# Reading a nanobody interface on a phage morphogenesis protein

The binder, a nanobody, covers a largely helical surface on a phage virion morphogenesis protein from an unclassified Psychrobacter. The target sequence may be just one domain of that protein.

Target: MSTAITWQGLADCRALFARLREQTDDLTPILDTIGHELTESTKERIADEKKTPEGTAWKPLTEKYARYKSRKSSGGLLVYTGMLLQSITYNVPTQRKVVVGATEEYAKYVQAERPFLGISNDDSNAIIKHIKRALRDAN

Starting binder: QVQLVESGGGLVQPGGRLRLSCAASGFKNRILMVQWYRQSPGTERELVAAILIGNGITDYGDSVKGRFTISRDNAKTTVYLEMNSLKPEDTATYYCSAMDSAGQYWGRGTQVTVSS

The predicted pose of the binder on its target:
Amino acid sequence: MSTAITWQGLADCRALFARLREQTDDLTPILDTIGHELTESTKERIADEKKTPEGTAWKPLTEKYARYKSRKSSGGLLVYTGMLLQSITYNVPTQRKVVVGATEEYAKYVQAERPFLGISNDDSNAIIKHIKRALRDAN
Amino acid sequence: QVQLVESGGGLVQPGGRLRLSCAASGFKNRILMVQWYRQSPGTERELVAAILIGNGITDYGDSVKGRFTISRDNAKTTVYLEMNSLKPEDTATYYCSAMDSAGQYWGRGTQVTVSS
């Protein structure tokens, strides 16, 4: 991955996640759900081109900058955006972590100017809902 | 089930025009971007035009810029490609592609043939 973030039970949900870890041997289903949630929110953030995960407005991405950073002259801004969207993925490397990132090499330059990777308040709320649901299902 | 159905292809003389449609249905997630691609036998698939559905921003391949226009309907379920001043070099199978947060989906394509 060119650039990535890791979720591993942030402070807002640490206690809930710890309780879930006590009640089940396999956390892969909940970690997979979290990975999907973060991947979806990240792709929406890129396509809307409005705000960072913290809510700060993005600067417009110029065509010249996009061409320079994509390493190809054949693409416009939306070819570059489409390639970035396709490269957003997640994996679950351990029973405690979800890694969400981009596979395109230029993504680190985009992240520096237009942060798209991160965990928003809405993301945290969705994750808490998923963990609470998993706790109910585990008894 | 997600479906993309292209229509409006056909045979046209050089200098003519066609309007392609891409009708989207069955998407559970908001469509983020729609693209038109084309491919001639023995070549790689080429991006023709793209539109961000939420804000209407468009982009075009250099070979079609000024001749082709991508647009969307108000319901944002159909995307159009208006093709003007068609050339024999525009002959290809044209594919609609849509991306949502879950992935990328493709239509089966519509043939456009520009010939005397």

Every structure and outcome here is a computed prediction rather than a laboratory measurement. Numbering runs sequentially along each chain, without an antibody scheme.

One part of the target surface is highly charged. There, the binder's Leu32 rests on Lys43, Glu44 and Ala47, its Ser101 touches Glu40 and hydrogen-bonds through its backbone to Lys43, and its Arg30 forms a salt bridge with Asp48. The other part, from target Leu77 to Gln86, is more hydrophobic and meets binder residues including Met33, Ala50, Leu52 and Met99.

All substitutions are in the binder. Each trial is compared with the parent sequence, the best design up to that point.

## Trial 1

Q: What is the call on L32W/Q35W/A50Y/L52S: keep, cut or indifferent?

A: Cut; predicted binding is far worse, with no reliable pose. Three side chains become large aromatics, while CDR2's Leu52, which lay against target Leu78, becomes small and polar. Crowding or lost hydrophobic contact could be responsible, but the substitutions cannot be judged separately.

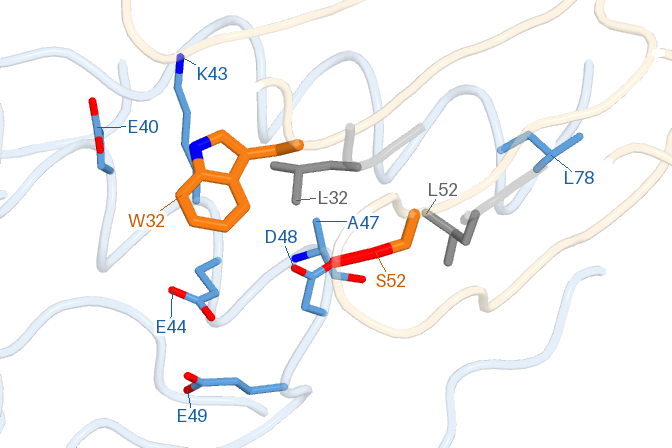
L32W and L52S near target Lys43, Glu44, Ala47 and Leu78, with old side chains gray, new ones orange and target residues blue. Only one of the repeated predictions is pictured each time, with dashes for its possible hydrogen bonds; the text follows the consensus of the predictions, so the two can differ.

## Trial 2

Q: Is L32F likely to gain or lose affinity?

A: It is predicted to lose a great deal, and the binder has no convincing placement. In this sequence, a rigid ring in CDR1 apparently cannot take over leucine's seat on target Lys43, Glu44 and Ala47.

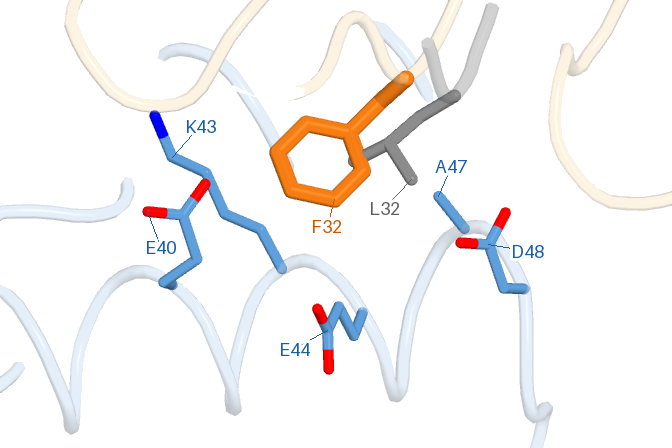
L32F beside target Lys43, Glu44 and Ala47.

## Trial 3

Q: Could you say whether L32F/M99I/S101V helps or hurts?

A: It is predicted to help, and becomes the parent sequence. Phe32 now holds leucine's contacts. In CDR3, Ile99 keeps target Gly82 and Leu85 but lets go of Gln86, while Val101 adds His36 and Thr39 to serine's contacts.

Elsewhere, binder Asn29 hydrogen-bonds to His36, Leu52 reaches Ala47, and the Asp100 backbone bonds to Lys43. Since L32F alone fared badly, one or both CDR3 substitutions seem to support the ring.

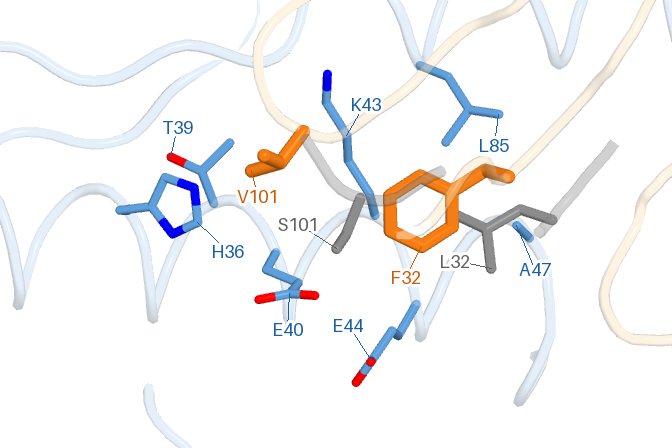
L32F and S101V with target His36, Thr39, Glu40 and Lys43.

## Trial 4

Q: Should we keep G103L, cut it, or remain indifferent?

A: Cut it; modelled binding worsens. CDR3's Gly103 only grazes target Lys43, and leucine finds no lasting contact. The contacts do not explain the decline.

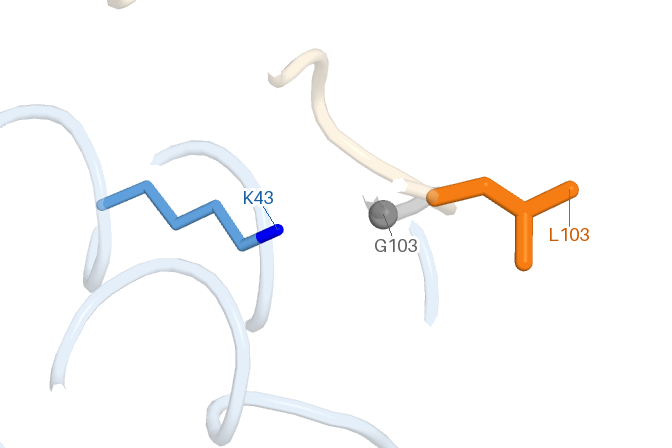
G103L near target Lys43.

## Trial 5

Q: Does affinity rise or fall with F32Y/N55Q/V101I?

A: It is expected to fall sharply, and no dependable pose emerges. Each side chain grows only a little, but positions 32 and 101 already press against the target around Lys43, whereas Asn55 merely brushes Ala47 and Asp48. Crowding is plausible, though unproven.

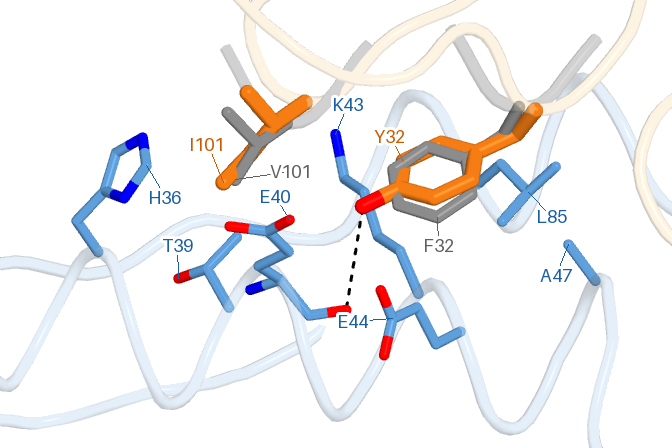
V101I and F32Y near target His36, Glu40, Lys43 and Glu44.

## Trial 6

Q: Would T58L help or hurt the interaction?

A: Neither; predicted binding stays about the same, and the parent sequence stands. Threonine and leucine both just skim target Leu78, so this CDR2 side chain probably contributes little.

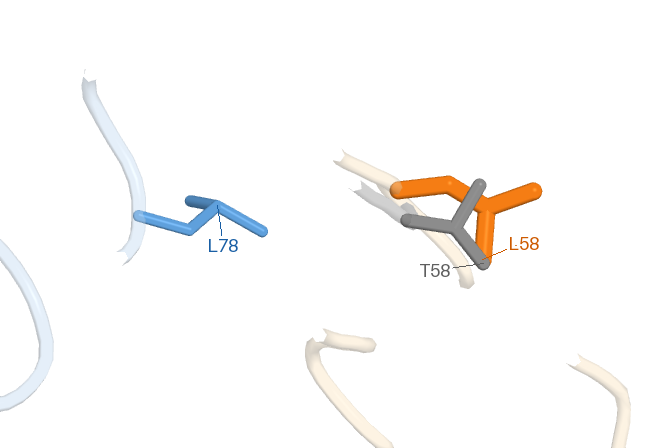
T58L near target Leu78.

## Trial 7

Q: What is the verdict on F32L?

A: Cut; computed binding worsens. Leucine keeps target Lys43 and Ala47 but loses Glu44. Binder Asn29 and Val101 also lose His36, and Asp100 loses its backbone bond to Lys43. With Ile99 and Val101 present, the broader ring appears to steady both loops.

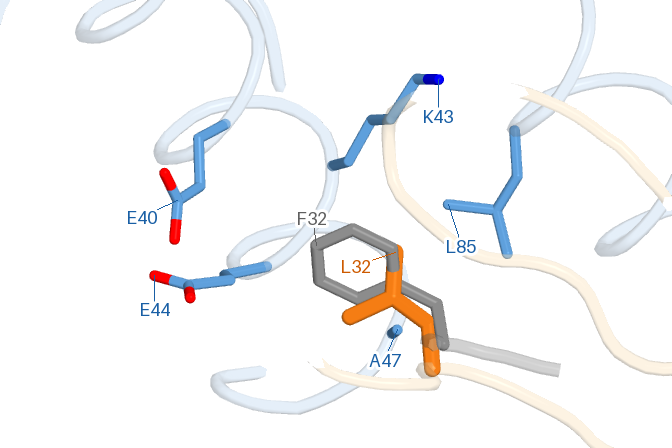
F32L with target Lys43, Glu44 and Ala47.

## Trial 8

Q: Will F32L/N55L/D100P gain or lose affinity?

A: A large loss is predicted, with no trustworthy pose. Beyond removing the ring, this puts a hydrophobic residue near target Asp48 and constrains the CDR3 backbone where it bonds to Lys43. Either could add to the cost of F32L.

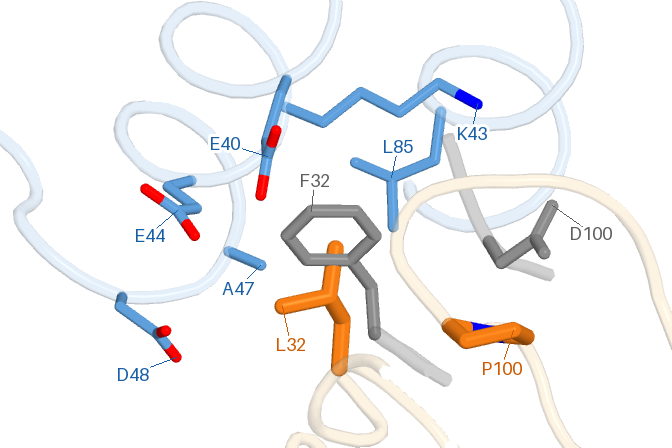
F32L and D100P near target Glu40, Lys43 and Glu44.

## Trial 9

Q: Could you tell how N29Y/F32L/T58S affects the interaction?

A: It is predicted to hurt badly, leaving the binder's placement uncertain. The ring goes again, and bulky tyrosine replaces the asparagine that hydrogen-bonds to target His36. That may matter more than the peripheral T58S, but neither is isolated.

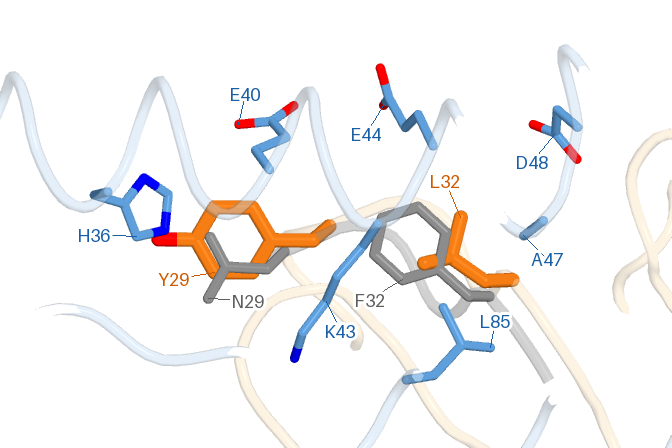
F32L and N29Y near target His36, Lys43 and Glu44.

## Trial 10

Q: Is D100G a keep, a cut or a matter of indifference?

A: Keep; predicted binding improves, giving a new parent sequence. Glycine retains the backbone hydrogen bond to target Lys43, and binder Gln104 regains a hydrogen bond to Gln86. Added flexibility may let CDR3 settle, or shedding a negative charge may suit this acidic surface.

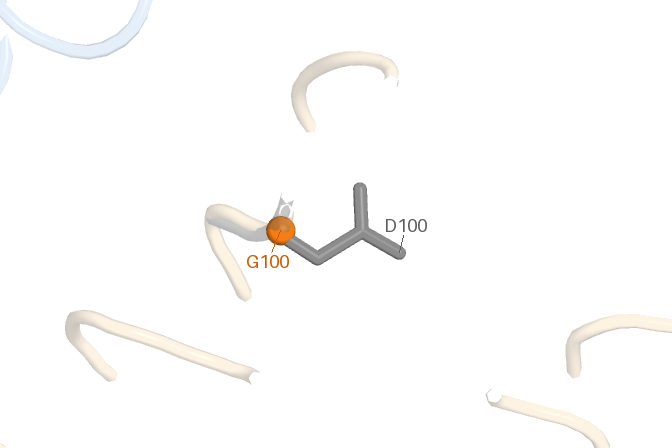
D100G, with no target residue close enough to be drawn.

## Trial 11

Q: Where does N29F/F32V/I99L/V101L take affinity?

A: Far down, by prediction, and no pose is well supported. Four contacting side chains change shape, from Asn29 at target His36 to Ile99 on Gly82, Leu85 and Gln86. All the replacements are hydrophobic, which suggests that hydrophobicity alone is insufficient.

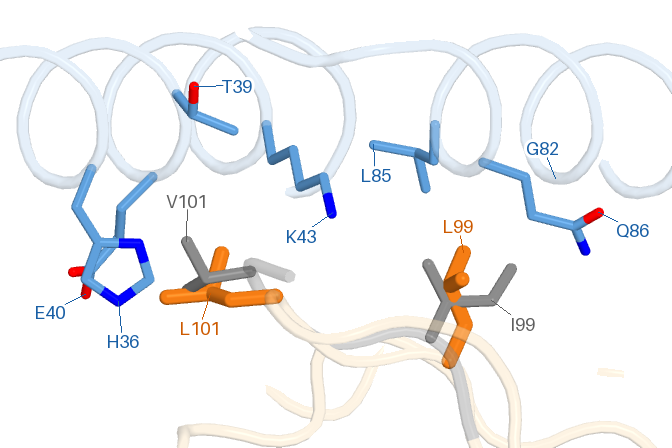
V101L and I99L near target His36, Thr39, Leu85 and Gln86.

## Trial 12

Q: Might N29K/A50L/G100D/V101G help or hurt?

A: It is expected to hurt, and the binder adopts a different pose. Lys29 and Asp100 have no steady partners, Leu50 lies on target Pro93 instead of Leu78, and Gly101 only brushes Thr89. The original site may have lost too many anchors at once.

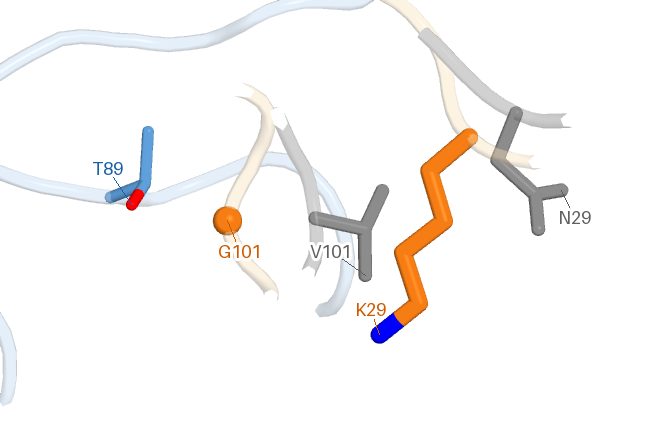
V101G and N29K near target Thr89, with the old binder laid onto the new pose.

## Trial 13

Q: What is the call on V101S?

A: Cut; modelled binding is far worse. The backbone bond to target Lys43 survives, but the packing against His36, Thr39 and Glu40 disappears. Valine's branched, nonpolar side chain seems essential here, which may also explain why Phe32 fared so poorly alongside Ser101 in trial 2.

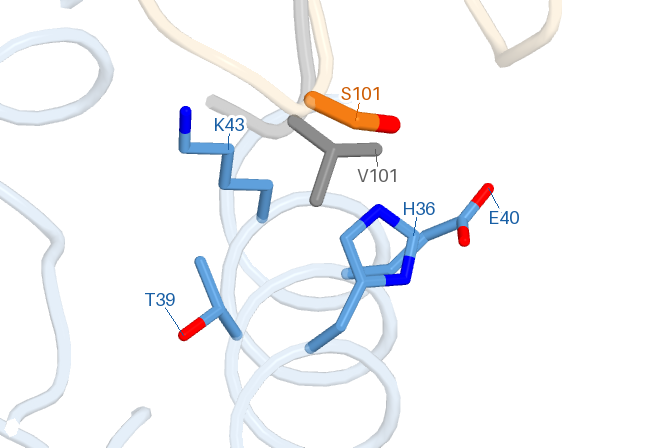
V101S with target His36, Thr39, Glu40 and Lys43.

## Trial 14

Q: Is I57V/T58L/G103I/Q104S likely to gain or lose affinity?

A: It is predicted to gain, and all four substitutions enter the parent sequence. Val57 packs against target Leu78, which isoleucine only grazed, while Leu58 stays marginal. Ile103 has no steady contact, Ser104 gives up the hydrogen bond to Gln86, and Phe32 loses Ala47. Closer packing on Leu78 may outweigh those losses, but no single substitution can take the credit.

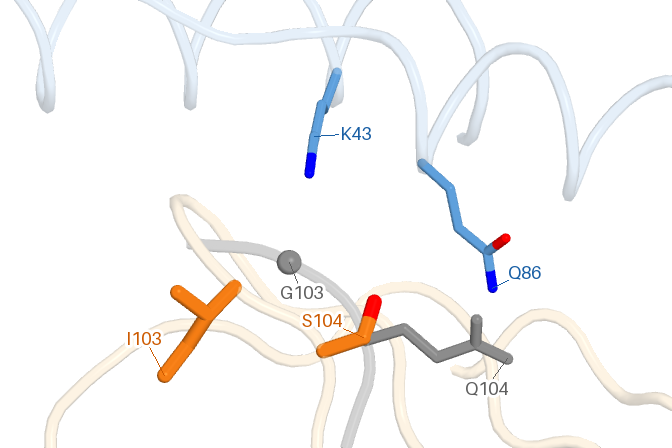
Q104S and G103I near target Lys43 and Gln86.

## Trial 15

Q: Could you say what N55S does to the interaction?

A: Predicted binding is about level, so Asn55 stays. In the parent sequence it hydrogen-bonds to the backbone of target Ala47, while the shorter serine makes no lasting contact. That bond appears dispensable, perhaps because water can replace it.

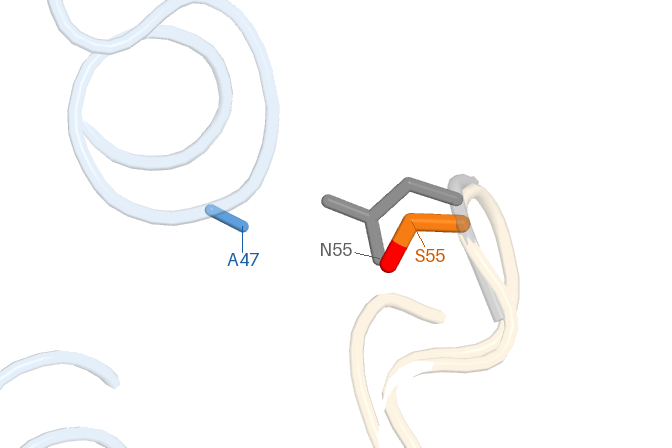
N55S near target Ala47.

## Trial 16

Q: Do we keep or cut N29F/L52I/D59W/V101Y?

A: Cut; computed binding is far worse, without a credible pose. Large rings replace Asn29 and Val101 by target His36 and Asp59 by Leu78, where Leu52 also changes its branching. Overfilling is a reasonable guess, though its location is unknown.

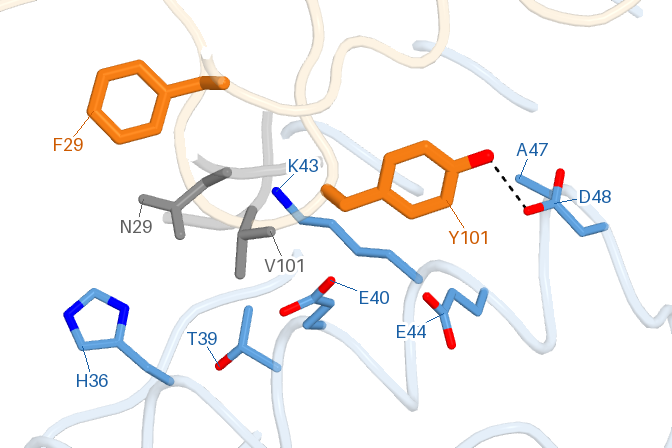
V101Y and N29F near target His36, Thr39, Glu40 and Lys43.

## Trial 17

Q: Does F32Y gain or lose affinity?

A: It is expected to lose. Phenylalanine lies against target Glu40, Lys43 and Glu44. Tyrosine keeps the last two, reaches Ala47 and hydrogen-bonds to the Glu40 backbone. The new bond may not repay the cost of stripping water from the hydroxyl.

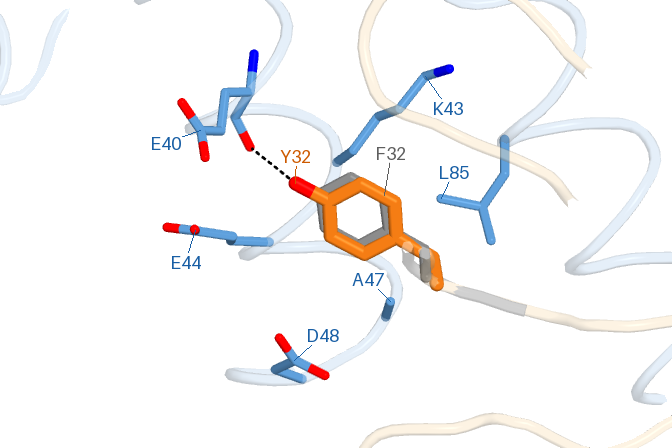
F32Y with target Glu40, Lys43, Glu44 and Ala47.

## Trial 18

Q: Would you expect F32I to help or hurt?

A: It is predicted to hurt greatly. Of the ring's three partners, isoleucine keeps only target Lys43. Binder Arg30 gains packing on Glu44 and Asp59 bonds to the Leu78 backbone, but Asn29 loses His36 and Ile99 loses Leu85. A side chain branched so near the backbone probably cannot span this patch.

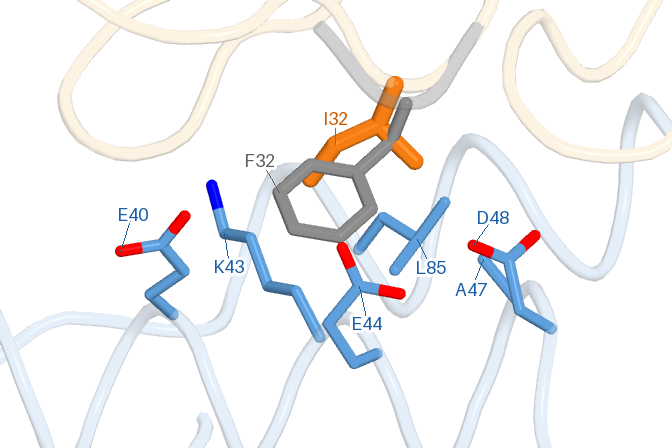
F32I with target Glu40, Lys43 and Glu44.

## What this target wants

The best design comes from trial 14 and carries L32F/I57V/T58L/M99I/D100G/S101V/G103I/Q104S. It is predicted to bind far better than the start, with a confidently modelled interface.

Final binder: QVQLVESGGGLVQPGGRLRLSCAASGFKNRIFMVQWYRQSPGTERELVAAILIGNGVLDYGDSVKGRFTISRDNAKTTVYLEMNSLKPEDTATYYCSAIGVAISYWGRGTQVTVSS

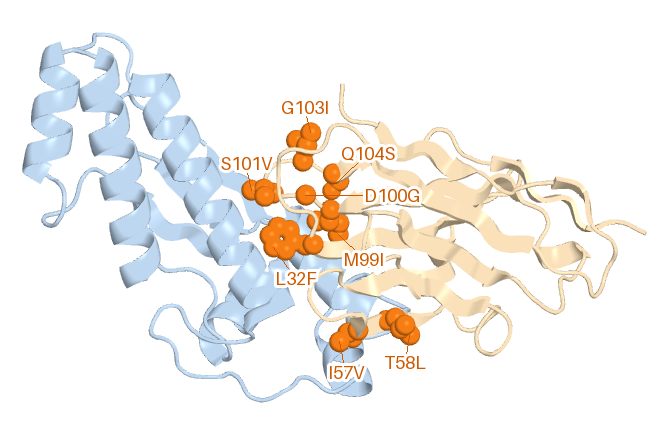
The final complex, with the target pale blue, the binder pale orange and side chains that differ from the start as orange spheres.

On the charged helix, the predictions favor nonpolar side chains of the right shape, probably because lysine and glutamate have carbon stems to pack against. Binder Phe32 covers target Glu40, Lys43 and Glu44, while Val101 covers His36, Thr39 and Glu40. The ring is favored only in designs that also carry Ile99 and Val101. Glycine is preferred to aspartate at position 100, with the backbone bond to Lys43 intact.

The favored design also places binder Ile99 on target Gly82, Leu85 and Gln86, and gathers Met33, Ala50, Leu52, Val57 and Asp59 around Leu78. Asn29 meets His36, and Arg30 forms salt bridges with Glu44 and Asp48. None of these is tested alone. Positions 55 and 58 look more tolerant.

In that setting, the predictions argue against leucine, isoleucine or tyrosine at 32, serine at 101, and adding several bulky rings at once.